# Antibody mutations at a charged surface of a HicA family toxin

This site on a type II toxin-antitoxin system HicA family toxin mixes acidic and basic side chains along its strands, with exposed backbone and a few hydrophobic groups nearby. A binder has to replace the water around these polar groups while accommodating both kinds of charge. All structures and binding outcomes here are computed, with no experimental measurement behind them.

Target sequence: MKAKHRKTLQAVFTKPTLPGIIFSDMESLVIAVGGLIRESEGSRVVFELNGKRLYPHRPHPGKEAKRYQVEELRELLTSQGITP

Starting antibody Fv: VH: EVQLVESGGGLVQPGGSLRLSCAASGFSFSSYTMNWVRQAPGKGLEWVGEINYVNGRYTTHYAESVKGRFTISRDDSKNSLYLQMNSLKTEDTAVYYCARNRVKNDGDDDDDDDRGPWGQGTTVTVSS VL: DIVMTQTPLSLSVTPGQPASISCKSSQSLESSDGSNLLNWVLQKPGQSPQRLIYEASNRFSGVPDRFSGSGSGTDFTLKISRVEAEDVGVYYCMQSPPYWTFGQGTKLEIK

The two are predicted to dock like this:
Amino acid sequence: MKAKHRKTLQAVFTKPTLPGIIFSDMESLVIAVGGLIRESEGSRVVFELNGKRLYPHRPHPGKEAKRYQVEELRELLTSQGITP
Amino acid sequence: EVQLVESGGGLVQPGGSLRLSCAASGFSFSSYTMNWVRQAPGKGLEWVGEINYVNGRYTTHYAESVKGRFTISRDDSKNSLYLQMNSLKTEDTAVYYCARNRVKNDGDDDDDDDRGPWGQGTTVTVSS
Amino acid sequence: DIVMTQTPLSLSVTPGQPASISCKSSQSLESSDGSNLLNWVLQKPGQSPQRLIYEASNRFSGVPDRFSGSGSGTDFTLKISRVEAEDVGVYYCMQSPPYWTFGQGTKLEIK
Repeated sequence: MKAKHRKTLQAVFTKPTLPGIIFSDMESLVIAVGGLIRESEGSRVVFELNGKRLYPHRPHPGKEAKRYQVEELRELLTSQGITP
Repeated sequence: EVQLVESGGGLVQPGGSLRLSCAASGFSFSSYTMNWVRQAPGKGLEWVGEINYVNGRYTTHYAESVKGRFTISRDDSKNSLYLQMNSLKTEDTAVYYCARNRVKNDGDDDDDDDRGPWGQGTTVTVSS
Repeated sequence: DIVMTQTPLSLSVTPGQPASISCKSSQSLESSDGSNLLNWVLQKPGQSPQRLIYEASNRFSGVPDRFSGSGSGTDFTLKISRVEAEDVGVYYCMQSPPYWTFGQGTKLEIK
């Protein structure tokens, strides 16, 4: 796993949940840990890891993930045994 | 004006092959997931498969009833979607539609002019 | 695999009267943001399908306001407040994303 992805992983697991995490960096992290990013309809995208799915909206405007999206990704990663 | 026009349907014997085409115009074809949907005579709509962007690549997914026999492809330079149908069965007799996913926008789903981006359909008849 | 079940499968309505169509999914369609991943599609006689409702309750542009969608989780309803002759056809619920999963359809006819 590349250093950028490890930095993103550490940021996702930081408590209290950080503002300012870039959504596309979360997409890259999902891919880096063996997950899938599927396009969907509207601004919606599917994060999939080992058959478990999240259905976040990409941010508009801006690039930053909402806190609840970071928390959902943390929970997904934790459920699949992926931690910093 | 958004248009999808299917072609290539016809009569074919069981075990045969047929290739359907869908010509797209009026939108940025390369930006959208495309679907094939079919409807057997007197029956409901059945999703056949998609070609979607997954991890930055076009990737196909199929209904179980056609997996291994049908192949979806696209040519973005020709704004065209294809369905290659092999090992055809009488159960594959249907009108085949191509359809586009809803309009993409950045975080607001109220842009709804994408009401009817389905083609007119092309008929495939698989019969002895 | 998600199974979508519609009731009734056929409906005959006097013009001007309301109509209601139920769709039940075998799994919850609610996403964590509170949206429900359920669509309604109409196929009028001799025509290609057209979209009516996305995310359970949002009308597509050009869809008359007599059509309304509601429900959450596994139970969804499409209502037509006053049926008109042009509303005849087959109504499908459809789960998406991922992929598209259709219900069996409900044929609406005028008495």

Numbering runs sequentially along each chain, without an antibody numbering scheme. Binder residues are marked VH or VL, and unmarked residues belong to the target. The starting Fv is the first running best.

## Design 1: VL Y99G

Against the running best, VL Y99G is predicted to lose on binding. The CDR-L3 tyrosine hydrogen-bonds to target Arg38, and glycine has no side chain to do so. The mutant has no reliable modelled pose, so that explanation is an inference.

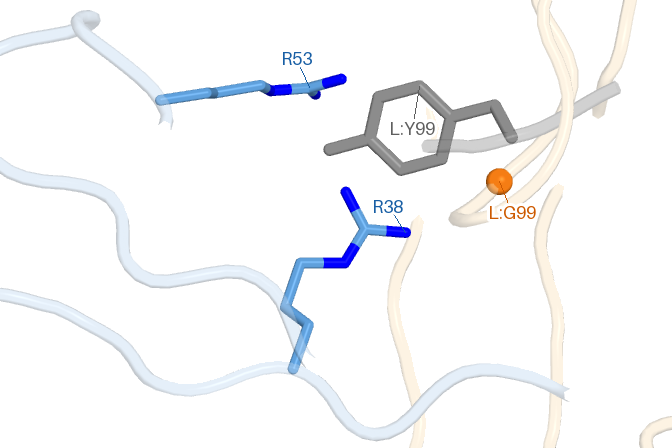
VL Y99G near target Arg38 and Arg53, with the old side chain in gray, the new residue in orange and target residues in blue. The close-ups each come from a single predicted structure, whose polar contacts are dashed; the description keeps to bonds found in a majority of the models.

## Design 2: VH N101Y, VH D106S, VL P98F

With VH N101Y, VH D106S and VL P98F, predicted affinity falls. Beforehand, VH Asn101 rests against Glu41, VH Asp106 grazes Ser43, and VL Pro98 lies against Arg53 and Tyr55. Two new aromatic rings may crowd the interface, but the mutant's placement is too uncertain to tell.

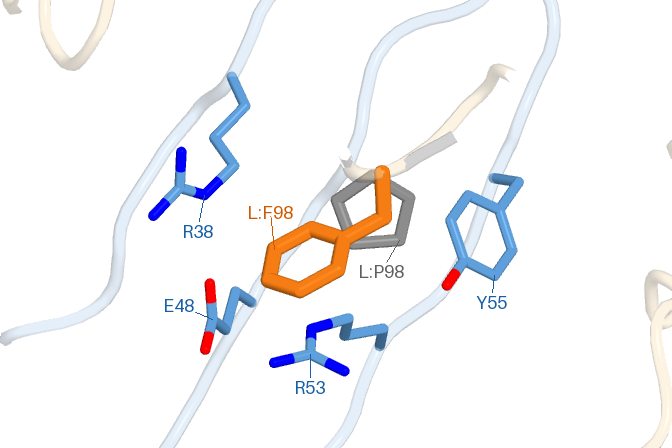
VL P98F with target Arg38, Glu48, Arg53 and Tyr55.

## Design 3: VH Y53K

Introducing VH Y53K gives a large improvement in predicted binding. This CDR-H2 position keeps its backbone-to-backbone hydrogen bond with Glu39 and gives up the tyrosine's packing there. A positive charge plausibly suits the nearby glutamate better, although no salt bridge appears. The mutation is carried forward.

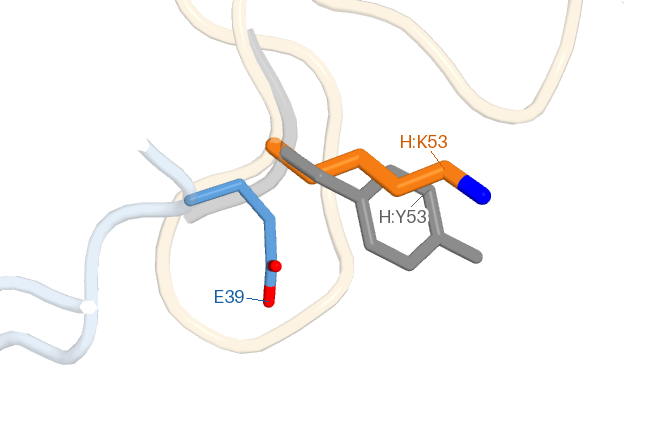
VH Y53K beside target Glu39.

## Design 4: VH R57V, VH V103Q, VL S31G

Making VH R57V, VH V103Q and VL S31G is predicted to improve binding. In CDR-H3, VH Val103 only brushes Gly42, whereas the longer, polar glutamine lies against both Glu41 and Gly42. VH Asp106 gains a salt bridge to Arg58 and a backbone hydrogen bond to Gly42, while VH Gly107 pairs with the Ser43 backbone.

VH position 57 has no lasting contact before or after, VL position 31 stays marginal, and VL Ser32 loses its packing against Glu72. A better-seated CDR-H3 may explain the gain, but no mutation is isolated. All three join the running best.

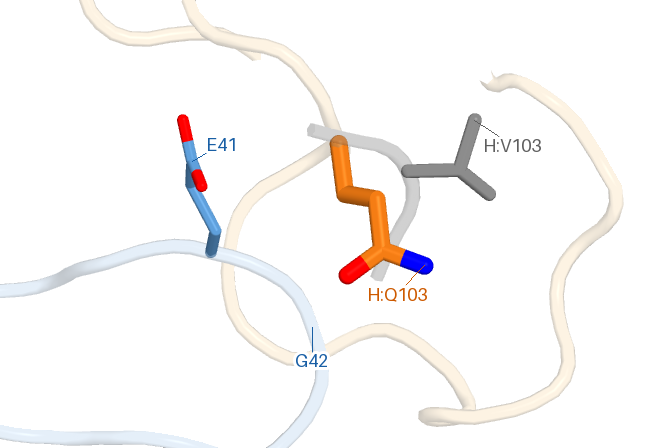
VH V103Q beside target Glu41 and Gly42.

## Design 5: VH R102W

For VH R102W, the predicted outcome is a large loss of affinity. VH Arg102 holds Glu41 through a salt bridge and a hydrogen bond from its own backbone. Tryptophan keeps that bond, adds one to Gly42 and packs against both residues, but the salt bridge disappears, as does the packing of VH Gln103. Aromatic contact apparently cannot repay those losses.

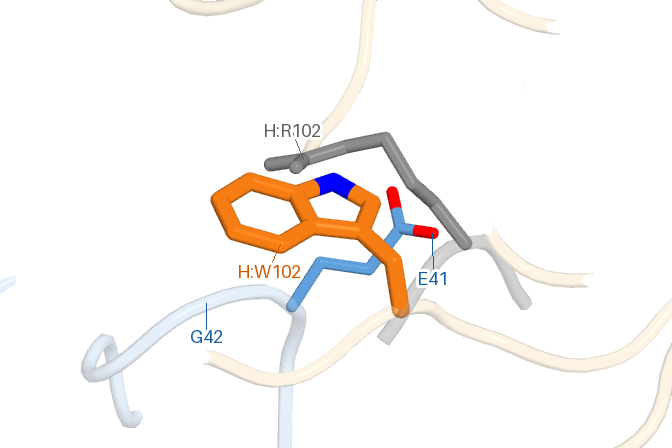
VH R102W beside target Glu41 and Gly42.

## Design 6: VH S28T

Against the running best, VH S28T is expected to lose heavily on binding. Neither residue at this CDR-H1 position keeps contact with the target. Elsewhere, VH Asp106 loses its bonds to Gly42 and Arg58, while VL Arg51 gains a salt bridge to Glu41. The local contacts do not explain why one methyl group costs so much.

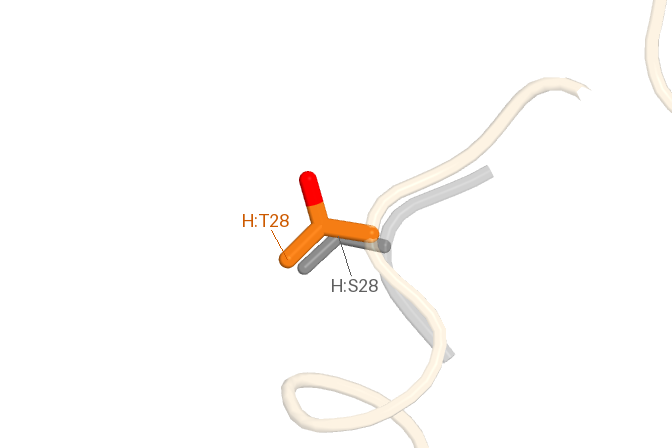
VH S28T, with no target residue near enough to draw.

## Design 7: VH V54Y, VL S32W, VL L37Q

With VH V54Y, VL S32W and VL L37Q, modelled affinity falls sharply. VH position 54 leaves Leu36 and Arg38 for Glu27, Ile37 and Glu39. VL position 32 leaves Tyr55 and Glu72 for Lys52, Arg53, Leu54 and Ser79, and VL Gln37 keeps Tyr55 but loses Arg44. The binder shifts, perhaps to accommodate the rings, and CDR-H2 loses hydrogen bonds to the Glu39 backbone.

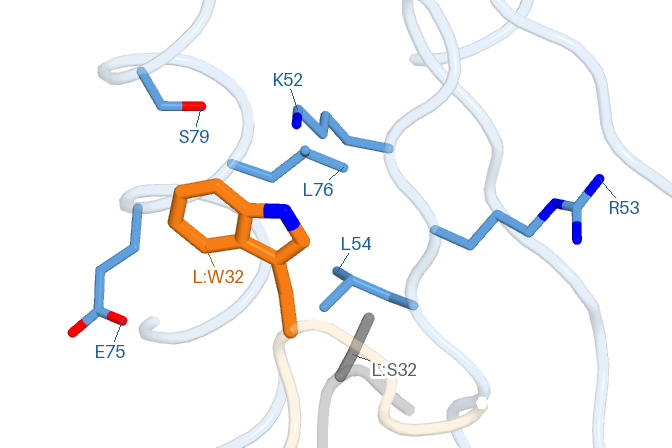
VL S32W near target Lys52, Arg53, Leu54 and Ser79, with the old binder overlaid on the new pose.

## Design 8: VH V54I

Introducing VH V54I brings a steep decline in predicted binding. Isoleucine touches Leu36 and Arg38 as valine does, yet VL Ser32 and VL Pro97 lose contact with Tyr55. The extra carbon may disturb how the two chains sit on the target, though the local contacts show no cause.

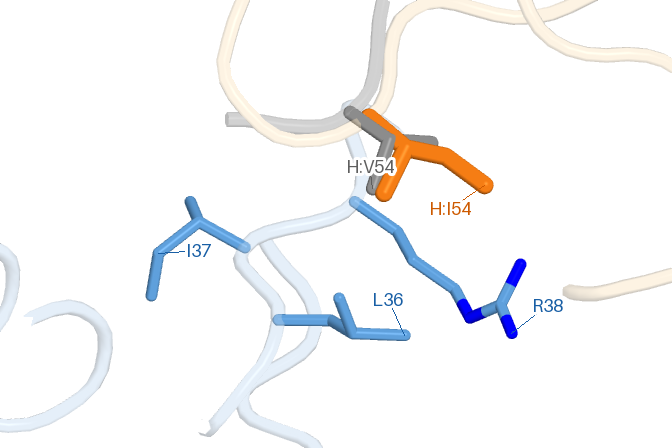
VH V54I with target Leu36, Ile37 and Arg38.

## Design 9: VH N55A, VH D106Y, VL D33Q

Making VH N55A, VH D106Y and VL D33Q is expected to compromise binding severely. VH Asn55 hydrogen-bonds to the Gly35 and Ile37 backbone, while VH Asp106 and VL Asp33 form salt bridges with Arg58 and Arg44 respectively. Removing an amide and two charges plausibly loosens three loops at once, and no dependable pose emerges.

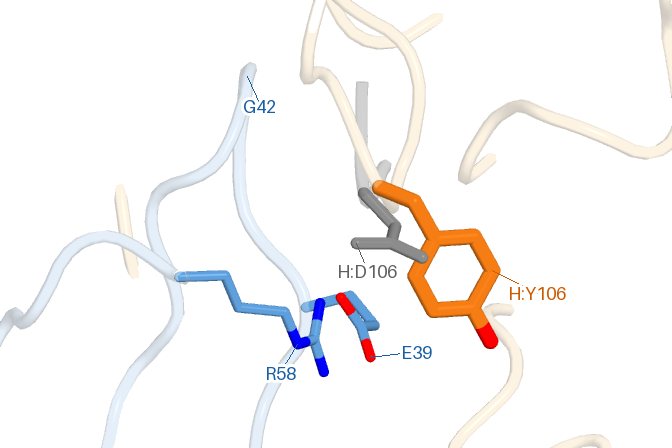
VH D106Y with target Glu39, Gly42 and Arg58.

## Design 10: VH N101R, VH R102A, VH D109Y

For VH N101R, VH R102A and VH D109Y, the prediction is a large loss of affinity. The first two original residues engage Glu41, and VH Asp109 hydrogen-bonds to Ser43 and His57. An arginine one position earlier does not appear to rescue this combination, whose new contacts cannot be reliably assigned.

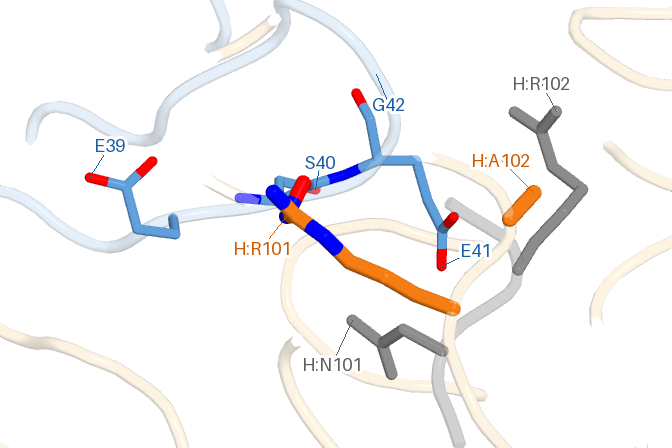
VH N101R and VH R102A with target Glu39, Ser40, Glu41 and Gly42.

## Design 11: VH R102H

Against the running best, VH R102H is predicted to lose by a wide margin. The histidine's backbone bonds to Glu41 and Gly42, but its shorter, mostly neutral side chain forms no salt bridge. VL Arg51 picks up Glu41 instead. As with tryptophan, the result suggests that this pose depends on the arginine's charge and reach.

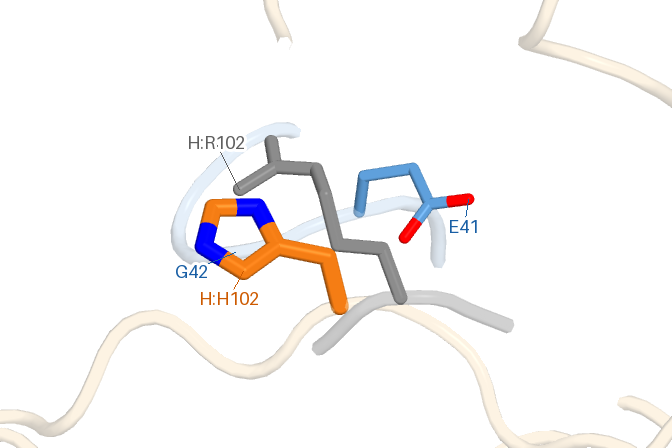
VH R102H beside target Glu41 and Gly42.

## Design 12: VH R102Y, VL S32F, VL P98E

With VH R102Y, VL S32F and VL P98E, predicted affinity stays about where it was. VH Tyr102 trades the salt bridge for packing against Glu41 and Gly42. VL Phe32 leaves the serine's partners for Lys52, Glu75, Leu76 and Ser79, and VL position 98 moves from Arg53 to Arg38.

In this shifted pose, new CDR-L1 hydrogen bonds to Arg53 and Tyr55 may help offset the losses at Glu41 and the Glu39 backbone. VH Arg102 thus seems replaceable in a different arrangement. The running best is unchanged.

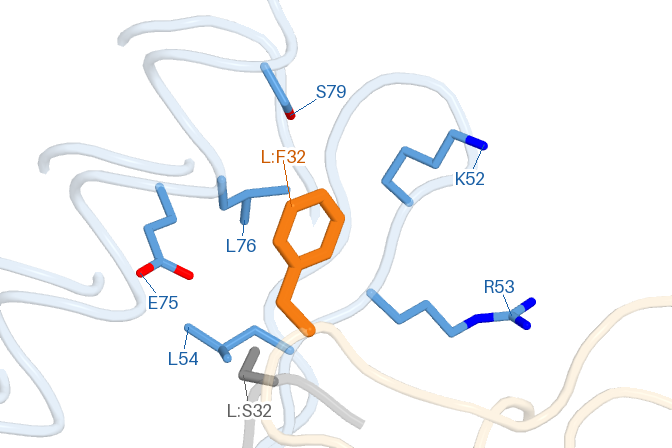
VL S32F near target Lys52, Glu75, Leu76 and Ser79, with the old binder overlaid on the new pose.

## Design 13: VL S32L

Introducing VL S32L gives a decline in computed binding. Serine hydrogen-bonds to Glu72 and the Tyr55 backbone, whereas leucine, lacking a hydroxyl, only leans against Glu72. VH Arg102 also loses its hold on Glu41, so the cost may extend beyond CDR-L1.

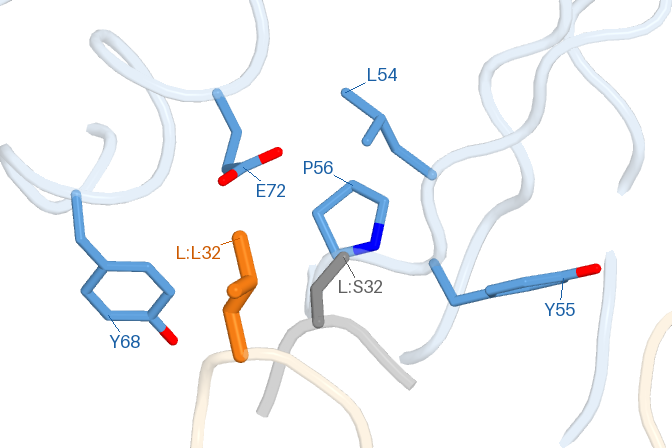
VL S32L with target Tyr55, Tyr68 and Glu72.

## Design 14: VL S32K, VL E55D, VL Y99K

Making VL S32K, VL E55D and VL Y99K is predicted to weaken binding greatly. The set replaces the serine bonded to Tyr55 and Glu72, shortens the acid paired with Arg44, and turns a partner of Arg38 into a cation. Lost reach and charge repulsion are plausible causes, but there is no trustworthy pose to check them against.

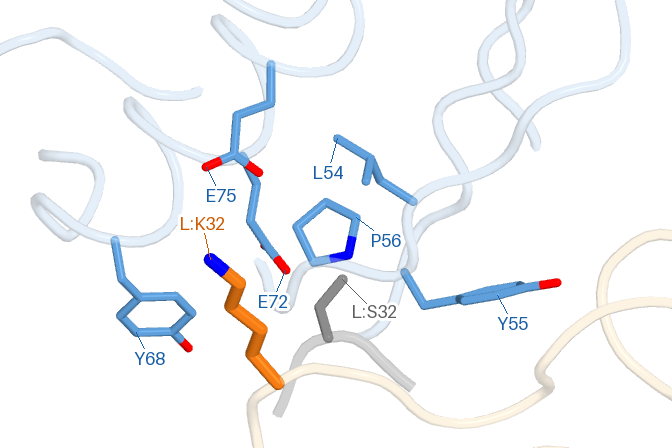
VL S32K with target Tyr55, Glu72 and Glu75.

## Design 15: VL G31T

For VL G31T, the predicted outcome is a gain of affinity. Glycine scarcely reaches Tyr55, while threonine supplies a small branched side chain that packs against it, although VL Ser32 gives up its own Tyr55 contacts. VH Asn105 gains a hydrogen bond to the Ser40 backbone, and VH Asp106 adds packing against Arg58. Both loops may contribute, and the mutation is carried forward.

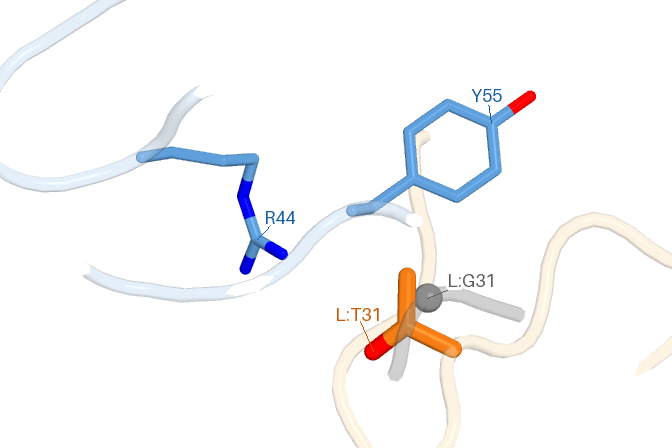
VL G31T beside target Arg44 and Tyr55.

## Design 16: VH K53N, VH V54F, VH N105S

Against the running best, VH K53N with VH V54F and VH N105S is expected to lose badly. VH Asn53 lacks the backbone bond to Glu39, VH Phe54 moves to Glu27, Ile31 and Ile37, and VH Ser105 lets go of Glu39 and Ser40. The pose shifts, and VH Asn55 loses Ile31, Gly35 and Leu36. As in design 7, an aromatic at VH position 54 accompanies a displaced CDR-H2 without being isolated as the cause.

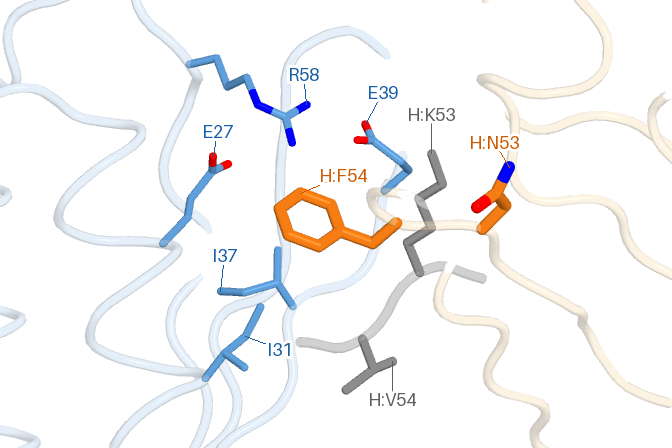
VH V54F and VH K53N near target Glu27, Ile31, Ile37 and Glu39, with the old binder overlaid on the new pose.

## Design 17: VH N55R, VH N105S, VL S35G

With VH N55R, VH N105S and VL S35G, expected affinity falls steeply. VH Arg55 bonds to Glu27 and the Ser24 backbone in place of Gly35 and Ile37. VH Ser105 has no stable contact, and VL Gly35 lacks the serine's hydrogen bond to Arg44. The binder moves, and its new salt bridges seem a poor exchange for the lost hydrogen bonds.

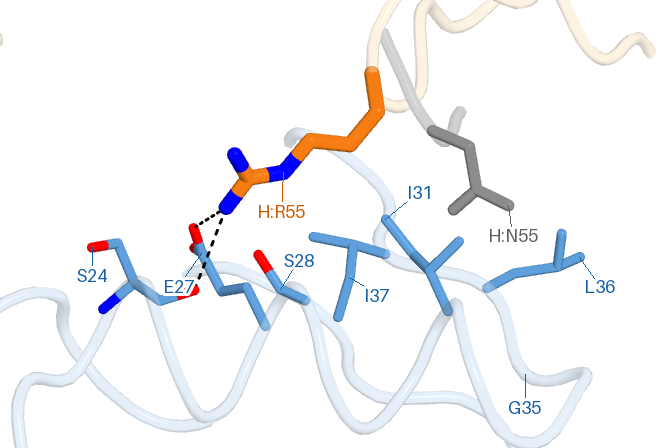
VH N55R with target Ser24, Glu27, Gly35 and Ile37.

## The resulting Fv

Design 15 is the best overall. It differs from the start by VH Y53K, VH R57V, VH V103Q and VL S31T, and is predicted to bind far better, with a confidently modelled interface.

Final sequence: VH: EVQLVESGGGLVQPGGSLRLSCAASGFSFSSYTMNWVRQAPGKGLEWVGEINKVNGVYTTHYAESVKGRFTISRDDSKNSLYLQMNSLKTEDTAVYYCARNRQKNDGDDDDDDDRGPWGQGTTVTVSS VL: DIVMTQTPLSLSVTPGQPASISCKSSQSLETSDGSNLLNWVLQKPGQSPQRLIYEASNRFSGVPDRFSGSGSGTDFTLKISRVEAEDVGVYYCMQSPPYWTFGQGTKLEIK

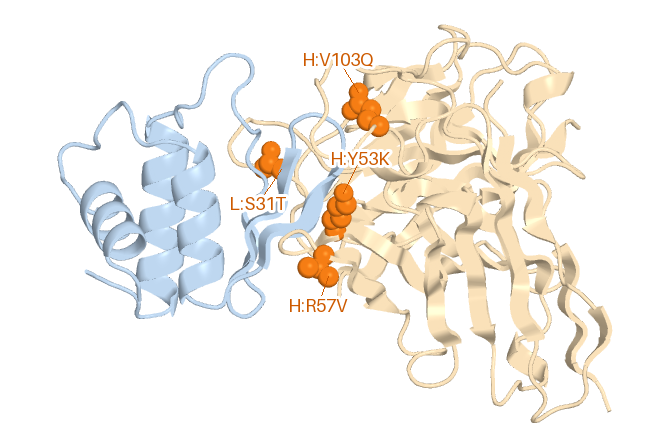
The whole final complex, with the target pale blue, the binder pale orange and side chains that differ from the start as orange spheres.

## What this target wants

The predictions favor a binder that follows the target backbone from Gly35 to Ser43. In CDR-H2, that means VH Asn52 and VH Lys53 at Glu39, a compact VH Val54 against Leu36 and Arg38, and VH Asn55 at Gly35 and Ile37. In CDR-H3, it means polar residues such as VH Gln103, VH Asn105 and VH Asp109, with VH Arg102 matched to Glu41 and VH Asp106 to Arg58.

On the light chain, the favored design meets Arg44 with the acids VL Asp33 and VL Glu55 and the hydroxyl of VL Ser35. VL Thr31, VL Leu37 and VL Pro98 pack around Tyr55, while VL Ser32 and VL Tyr99 hydrogen-bond to Glu72 and Arg38 respectively.

Single mutations support the choices at VH positions 53, 54 and 102 and VL positions 31, 32 and 99; the rest lean on contacts or combined changes. The predictions discourage enlarging VH Val54, replacing VH Arg102 alone with a ring, and trading hydrogen-bonding side chains for bulk, which at best ties. Even a position without target contact, such as VH Ser28, cannot be assumed free to change.